Interviewer: The target is a bacterial YCII-related domain-containing protein, with this sequence: MAKTLFAVLNTRGPNWDDSKPMEEQVDWRAHADFMNGLAAEGFVLLGGPFKGTRDVLLVVRAEDRQEVEARLSPDCWVVKGLLRNLRIEPWELRLGSLDP

The starting design is a 64-residue minibinder: NREIEELDEKIARLERLRRQVMKALRKDPDDPSVRRMAFRNLRYAARRIGQAKAEKAAVERALQ

Co-folded model of the target and the binder:
Amino acid sequence: MAKTLFAVLNTRGPNWDDSKPMEEQVDWRAHADFMNGLAAEGFVLLGGPFKGTRDVLLVVRAEDRQEVEARLSPDCWVVKGLLRNLRIEPWELRLGSLDP
Amino acid sequence: NREIEELDEKIARLERLRRQVMKALRKDPDDPSVRRMAFRNLRYAARRIGQAKAEKAAVERALQ
Repeated sequence: MAKTLFAVLNTRGPNWDDSKPMEEQVDWRAHADFMNGLAAEGFVLLGGPFKGTRDVLLVVRAEDRQEVEARLSPDCWVVKGLLRNLRIEPWELRLGSLDP
Repeated sequence: NREIEELDEKIARLERLRRQVMKALRKDPDDPSVRRMAFRNLRYAARRIGQAKAEKAAVERALQ
């Protein structure tokens, strides 16, 4: 099946420690390494927080929603409830470019 | 053959998923959330690897 784009919206989960910044949350380095690995593979194409909010947008490339769920689920922050998935939607790029 | 290369890449990505899952299990083997994630992903990966290998074999046969 052909790969397509998905928009992924995540938010802070119930076990996020609101008294600490992102880099002081449990397993920050492991989470960062995991996400950087997915970016290096070309799975995560764009990622970042909505400034001033608890929400993060990812744009990913995958065959279907099930692949997106499977590839993101081993993230220790997801497993430990520091992040929670709100939406995964097929996403159509109409303006701009993600590749050369 | 590009189609075979893409299937090989898919298999490689699924094998990396399995290794990531096993790494998480080794780190926290008694954590119920880790176990649930692992069960789901190992089953998913096994199914999708089997599907990809079958597709690859079919493409290889078509090239003969």

How does it sit on the target?

Designer: It presents two helices. On the first, K10, R13, R16 and K27 form salt bridges with the target's E63, E67, E41 and D27, respectively. Binder L17 rests against target A70 and P74, and binder Q20 against target F34. On the second, V34, M37, N41 and Y44 follow the target's surface from V79 past S73 to Q66, while R48 pairs with target E63 and D64. All structures and effects on binding here are a model's predictions, with no assay behind them.

Interviewer: What happens with M37->L in the second helix?

Designer: The design ranks far lower. The methionine lies against the target's S73, P74 and V79, but with leucine the model cannot place the binder reliably. A flexible, unbranched chain probably fits this surface in a way the shorter, branched leucine cannot.

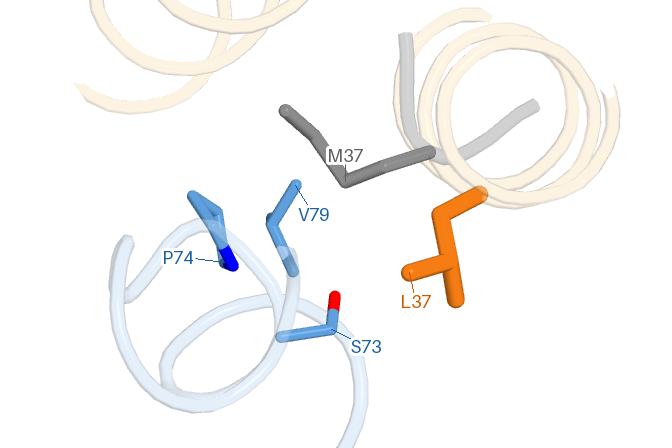
M37->L near target S73, P74 and V79, with the old side chain in gray, the new one in orange and target residues in blue. Throughout, dashed lines are the polar contacts of just the one model drawn; the text follows the consensus of the predictions, so the two can differ.

Interviewer: And N41->R, a turn further along?

Designer: Computed binding goes down sharply. The binder's asparagine makes a hydrogen bond to target S73, and with arginine no dependable arrangement of the complex emerges. The long, charged side chain may be too much for the space.

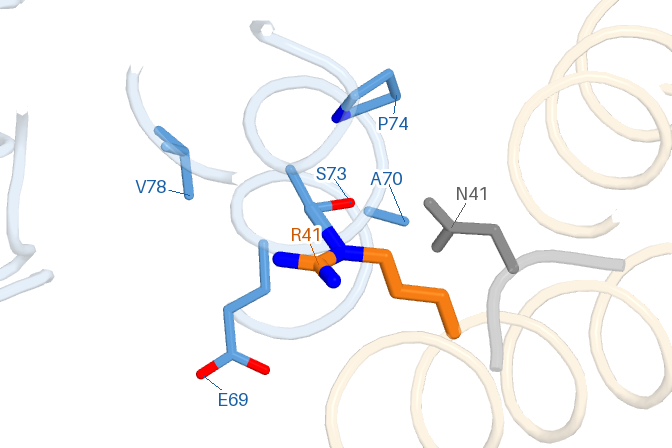
N41->R with target E69, A70, S73, P74 and V78.

Interviewer: What about N41->L?

Designer: It is strongly disfavored by the calculation, and again the binder's placement is uncertain. Leucine is close to asparagine in size but cannot hydrogen-bond to target S73, which suggests that polarity matters here as well as fit.

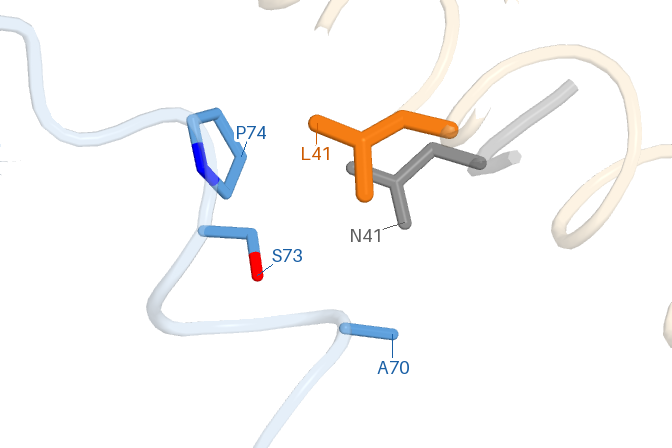
N41->L with target A70, S73 and P74.

Interviewer: How does Y44->H fare?

Designer: It ranks lower. Like tyrosine, this second-helix histidine lies against target Q66 and A70, and it adds a hydrogen bond to Q66. Binder R48 also bonds to Q66 but loses its salt bridge with target E63, which binder R13 picks up. Binder Q20 leaves target F34. The new bonds apparently do not make up for the smaller ring and lost contacts.

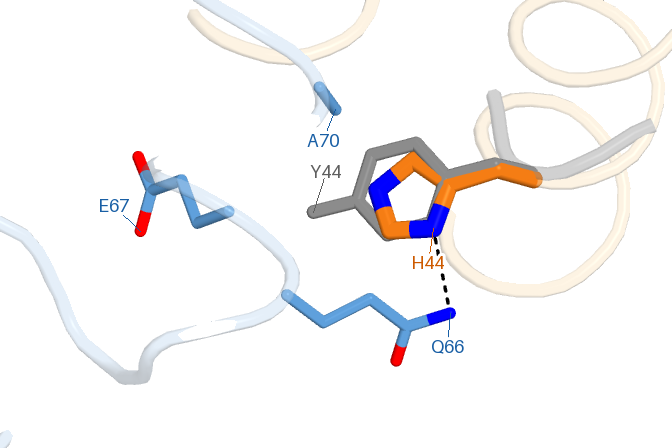
Y44->H with target Q66, E67 and A70.

Interviewer: What does R16->S do in the first helix?

Designer: Computed binding goes up, and this becomes the parent sequence. Arginine forms a salt bridge with target E41, but also sits close to the positive target R71. Serine keeps a link to E41 through a hydrogen bond, without that repulsion. Binder R13 gains a salt bridge with target E63, and binder Q20 now reaches target P74. Relieving the charge conflict is a plausible reason for the gain.

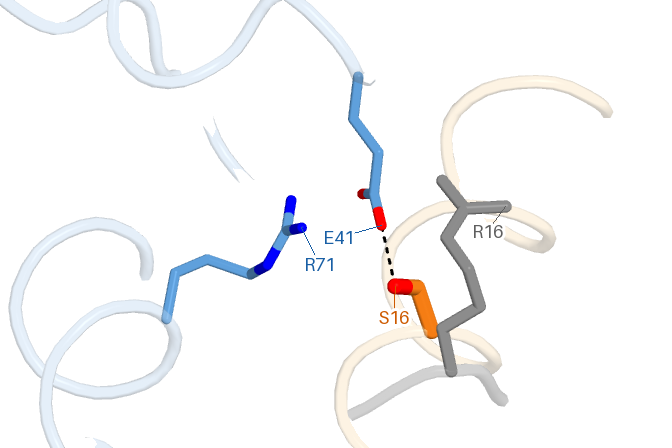
R16->S with target E41 and R71.

Interviewer: On that parent sequence, what about N41->A?

Designer: The calculation disfavors it. Alanine only grazes target S73 and cannot make the hydrogen bond, although binder V21 gains a contact with target P74. Taken with arginine and leucine, this suggests that losing the bond is costly, and that a poorly suited larger side chain costs more.

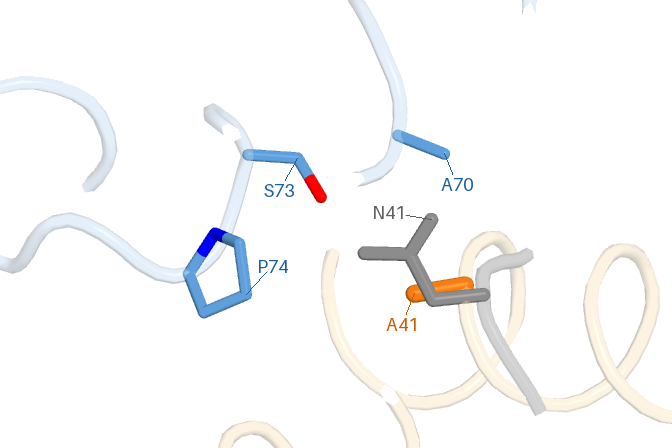
N41->A with target A70, S73 and P74.

Interviewer: And Q20->D in the first helix?

Designer: This design ranks higher and becomes the parent sequence, now carrying R16->S/Q20->D. Aspartate keeps glutamine's contacts with target F34 and P74, though it brings a negative charge near target E41. Binder R13 is no longer close to the like-charged target R71. In the binder's loop, D28 gains a salt bridge with target K80 while nearing the acidic target D27. The shorter side chain may let the binder settle better overall.

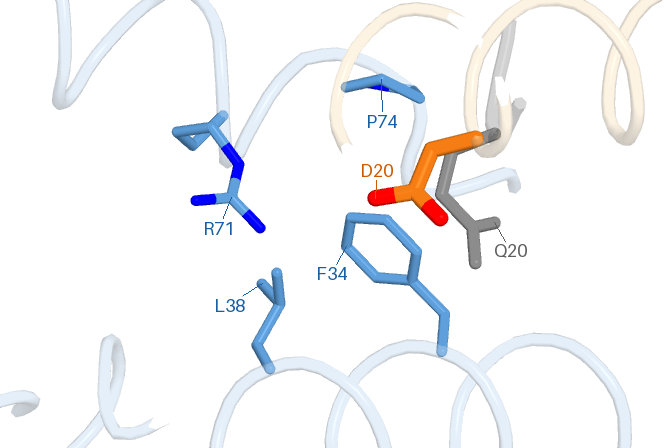
Q20->D with target F34, L38, R71 and P74.

Interviewer: What comes of K27->R?

Designer: Computed binding is essentially unchanged, so the parent sequence stays. At the end of the first helix, lysine pairs with target D27, touches A30 and sits near the positive K80. Arginine keeps only the A30 contact. Losing an attraction and a repulsion together may roughly cancel out.

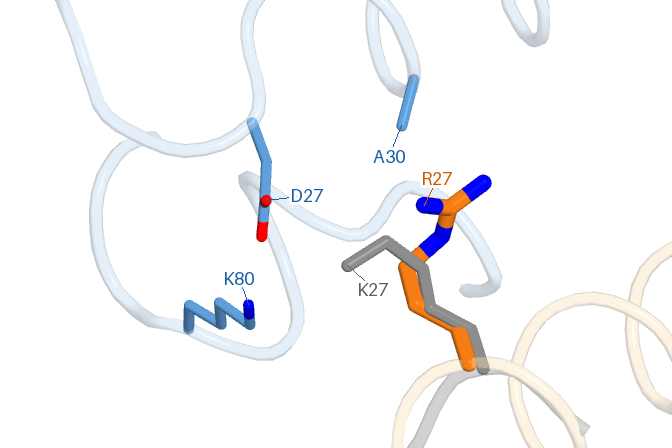
K27->R with target D27, A30 and K80.

Interviewer: How about A12->G?

Designer: It ranks about level with the parent sequence and is not kept. Neither residue makes a lasting contact with the target from this spot on the first helix. Glycine generally destabilizes helices, but no cost shows here.

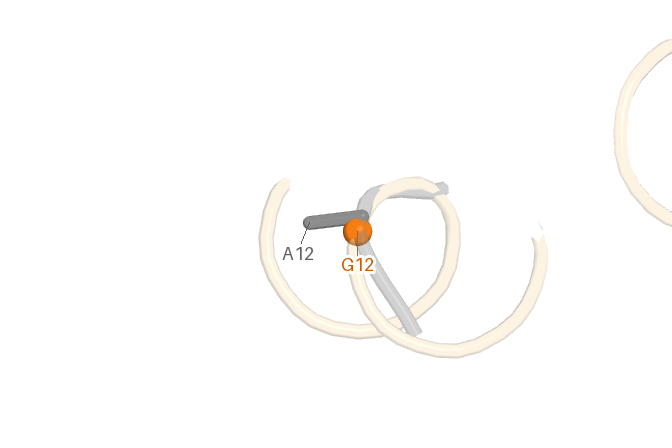
A12->G, with no target residue close enough to be drawn.

Interviewer: And S33->N, early in the second helix?

Designer: The calculation has no real preference, so serine stays. Both side chains just brush target V79. Binder D28 loses its salt bridge with target K80, and binder M37 its contact with V79, which suggests neither contact is decisive alone.

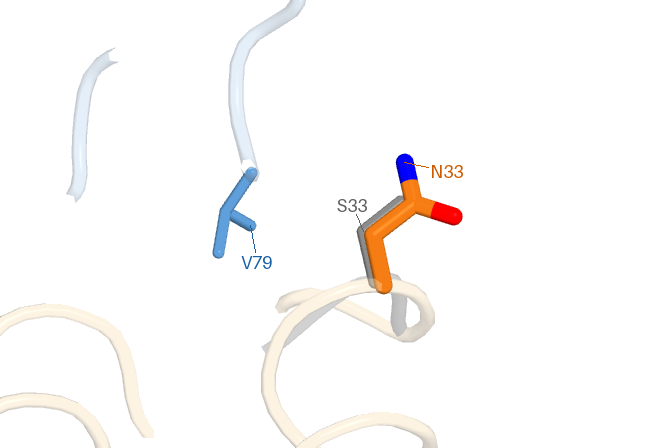
S33->N with target V79.

Interviewer: What does D20->N do?

Designer: Computed binding holds steady, and aspartate is retained. Asparagine touches the same target F34 and P74 without the repulsion from E41. Meanwhile, binder R13 is near target R71 again, binder L17 loses contact with R71, and binder K27 rests against target D27. Since the two short residues do about equally well, the earlier gain over glutamine probably owes more to length than to charge.

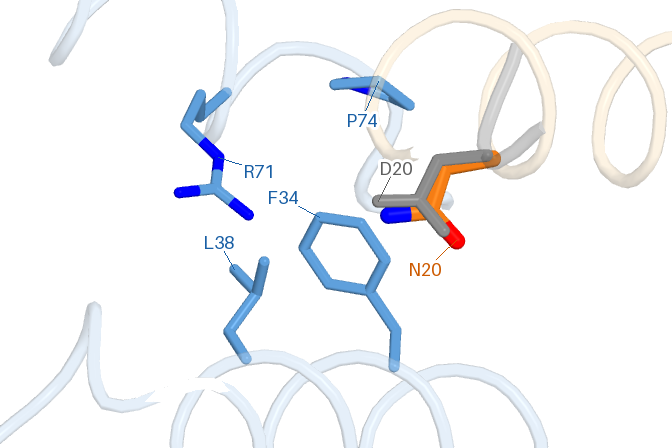
D20->N with target F34, L38, R71 and P74.

Interviewer: What about R40->T in the second helix?

Designer: The ranking hardly moves, and the parent sequence stands. Arginine only skims target S73, and threonine has no persistent contact. Binder S16 gains a hydrogen bond to target R71, and binder D20 is no longer near target E41, but these shifts bring no clear predicted benefit.

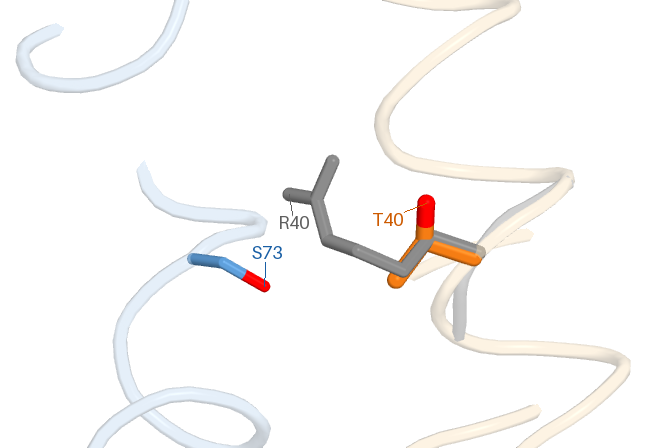
R40->T with target S73.

Interviewer: How does V34->L turn out?

Designer: It ranks much lower. Leucine still meets target V79 from the start of the second helix, as valine does. Nearby, binder K27 loses its salt bridge with target D27, while two repulsions also vanish: binder K27 with target K80, and binder D28 with target D27. The extra bulk may displace this end of the binder, but the contacts alone do not explain so large a drop.

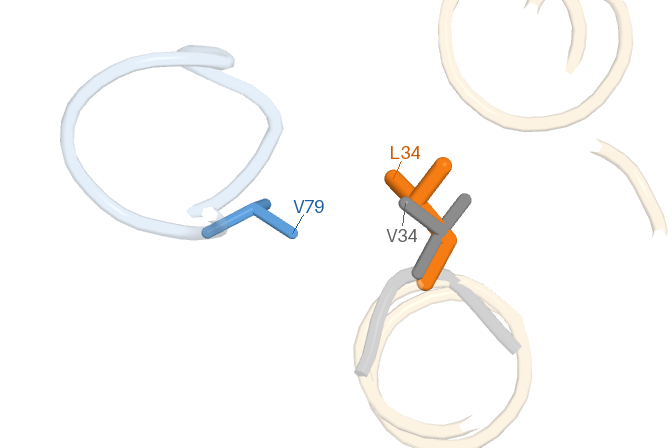
V34->L with target V79.

Interviewer: And E6->A, near the start of the first helix?

Designer: It is neither favored nor disfavored by the calculation, and is not carried forward. Glutamate makes only glancing contact with target M1, and alanine makes no regular contact, so there seems to be little to lose.

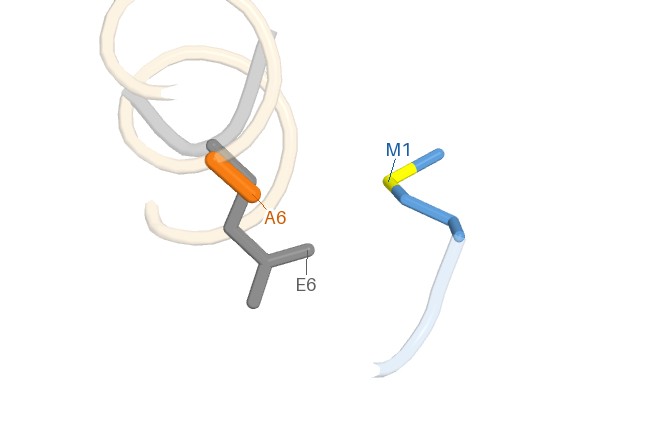
E6->A with target M1.

Interviewer: What happens with E55->R?

Designer: Computed binding stays about where it is, as does the parent sequence. Neither side chain engages the target consistently from this far along the second helix, which probably explains why even a charge reversal matters so little.

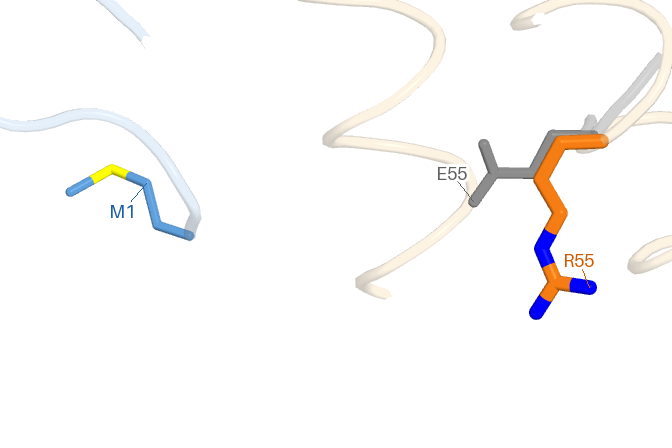
E55->R with target M1.

Interviewer: And E6->H?

Designer: The design ranks about the same, so glutamate remains. Where glutamate scarcely reaches target M1, histidine lies against it and forms hydrogen bonds to its backbone and to target E63. These bring no predicted gain, perhaps because bonds at an exposed edge compete with water.

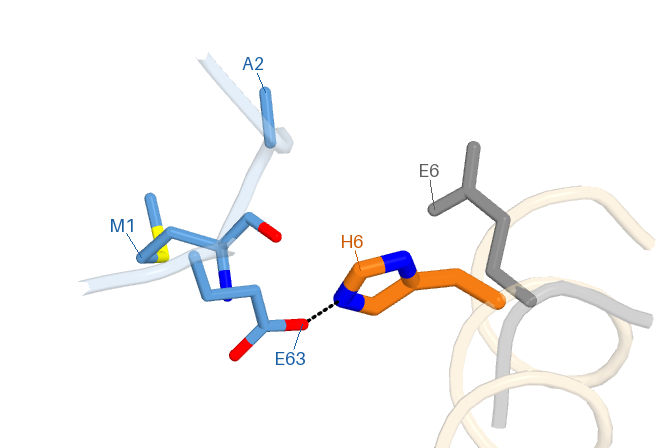
E6->H with target M1, A2 and E63.

Interviewer: Which design is best overall?

Designer: The one carrying R16->S/Q20->D. It ranks far higher than the starting design, and its interface is predicted with confidence. Its sequence is: NREIEELDEKIARLESLRRDVMKALRKDPDDPSVRRMAFRNLRYAARRIGQAKAEKAAVERALQ

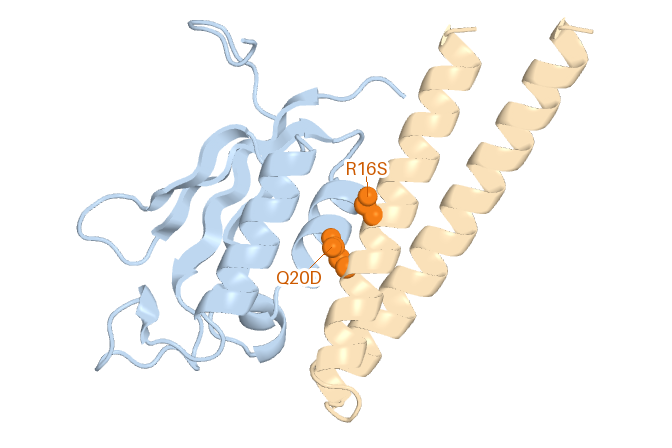
The whole final complex, with the target in pale blue, the binder in pale orange and the side chains changed by R16->S/Q20->D as orange spheres.

Interviewer: What does this target want from a binder?

Designer: The predictions favor a close fit from the binder's second helix: a compact valine at 34 against target V79, a flexible methionine at 37 across S73, P74 and V79, a hydrogen-bonding asparagine at 41 for S73, and a broad tyrosine ring at 44 over Q66 and A70. They disfavor leucine at 34, 37 or 41, arginine or alanine at 41, and histidine at 44.

On the first helix, they favor short polar residues: serine at 16, avoiding an arginine beside target R71, and aspartate or asparagine at 20, against target F34 and P74. The best design also keeps binder L17 against target A70, R71 and P74, and binder K10, R13 and R48 facing the acidic patch of target E63, D64 and E67, although no mutation tests those positions. The changes tried at binder positions 6, 12, 27, 33, 40 and 55 make little difference. Extra hydrogen bonds alone do not raise computed binding, so the predictions point to preserving the central fit and avoiding a positive charge next to target R71.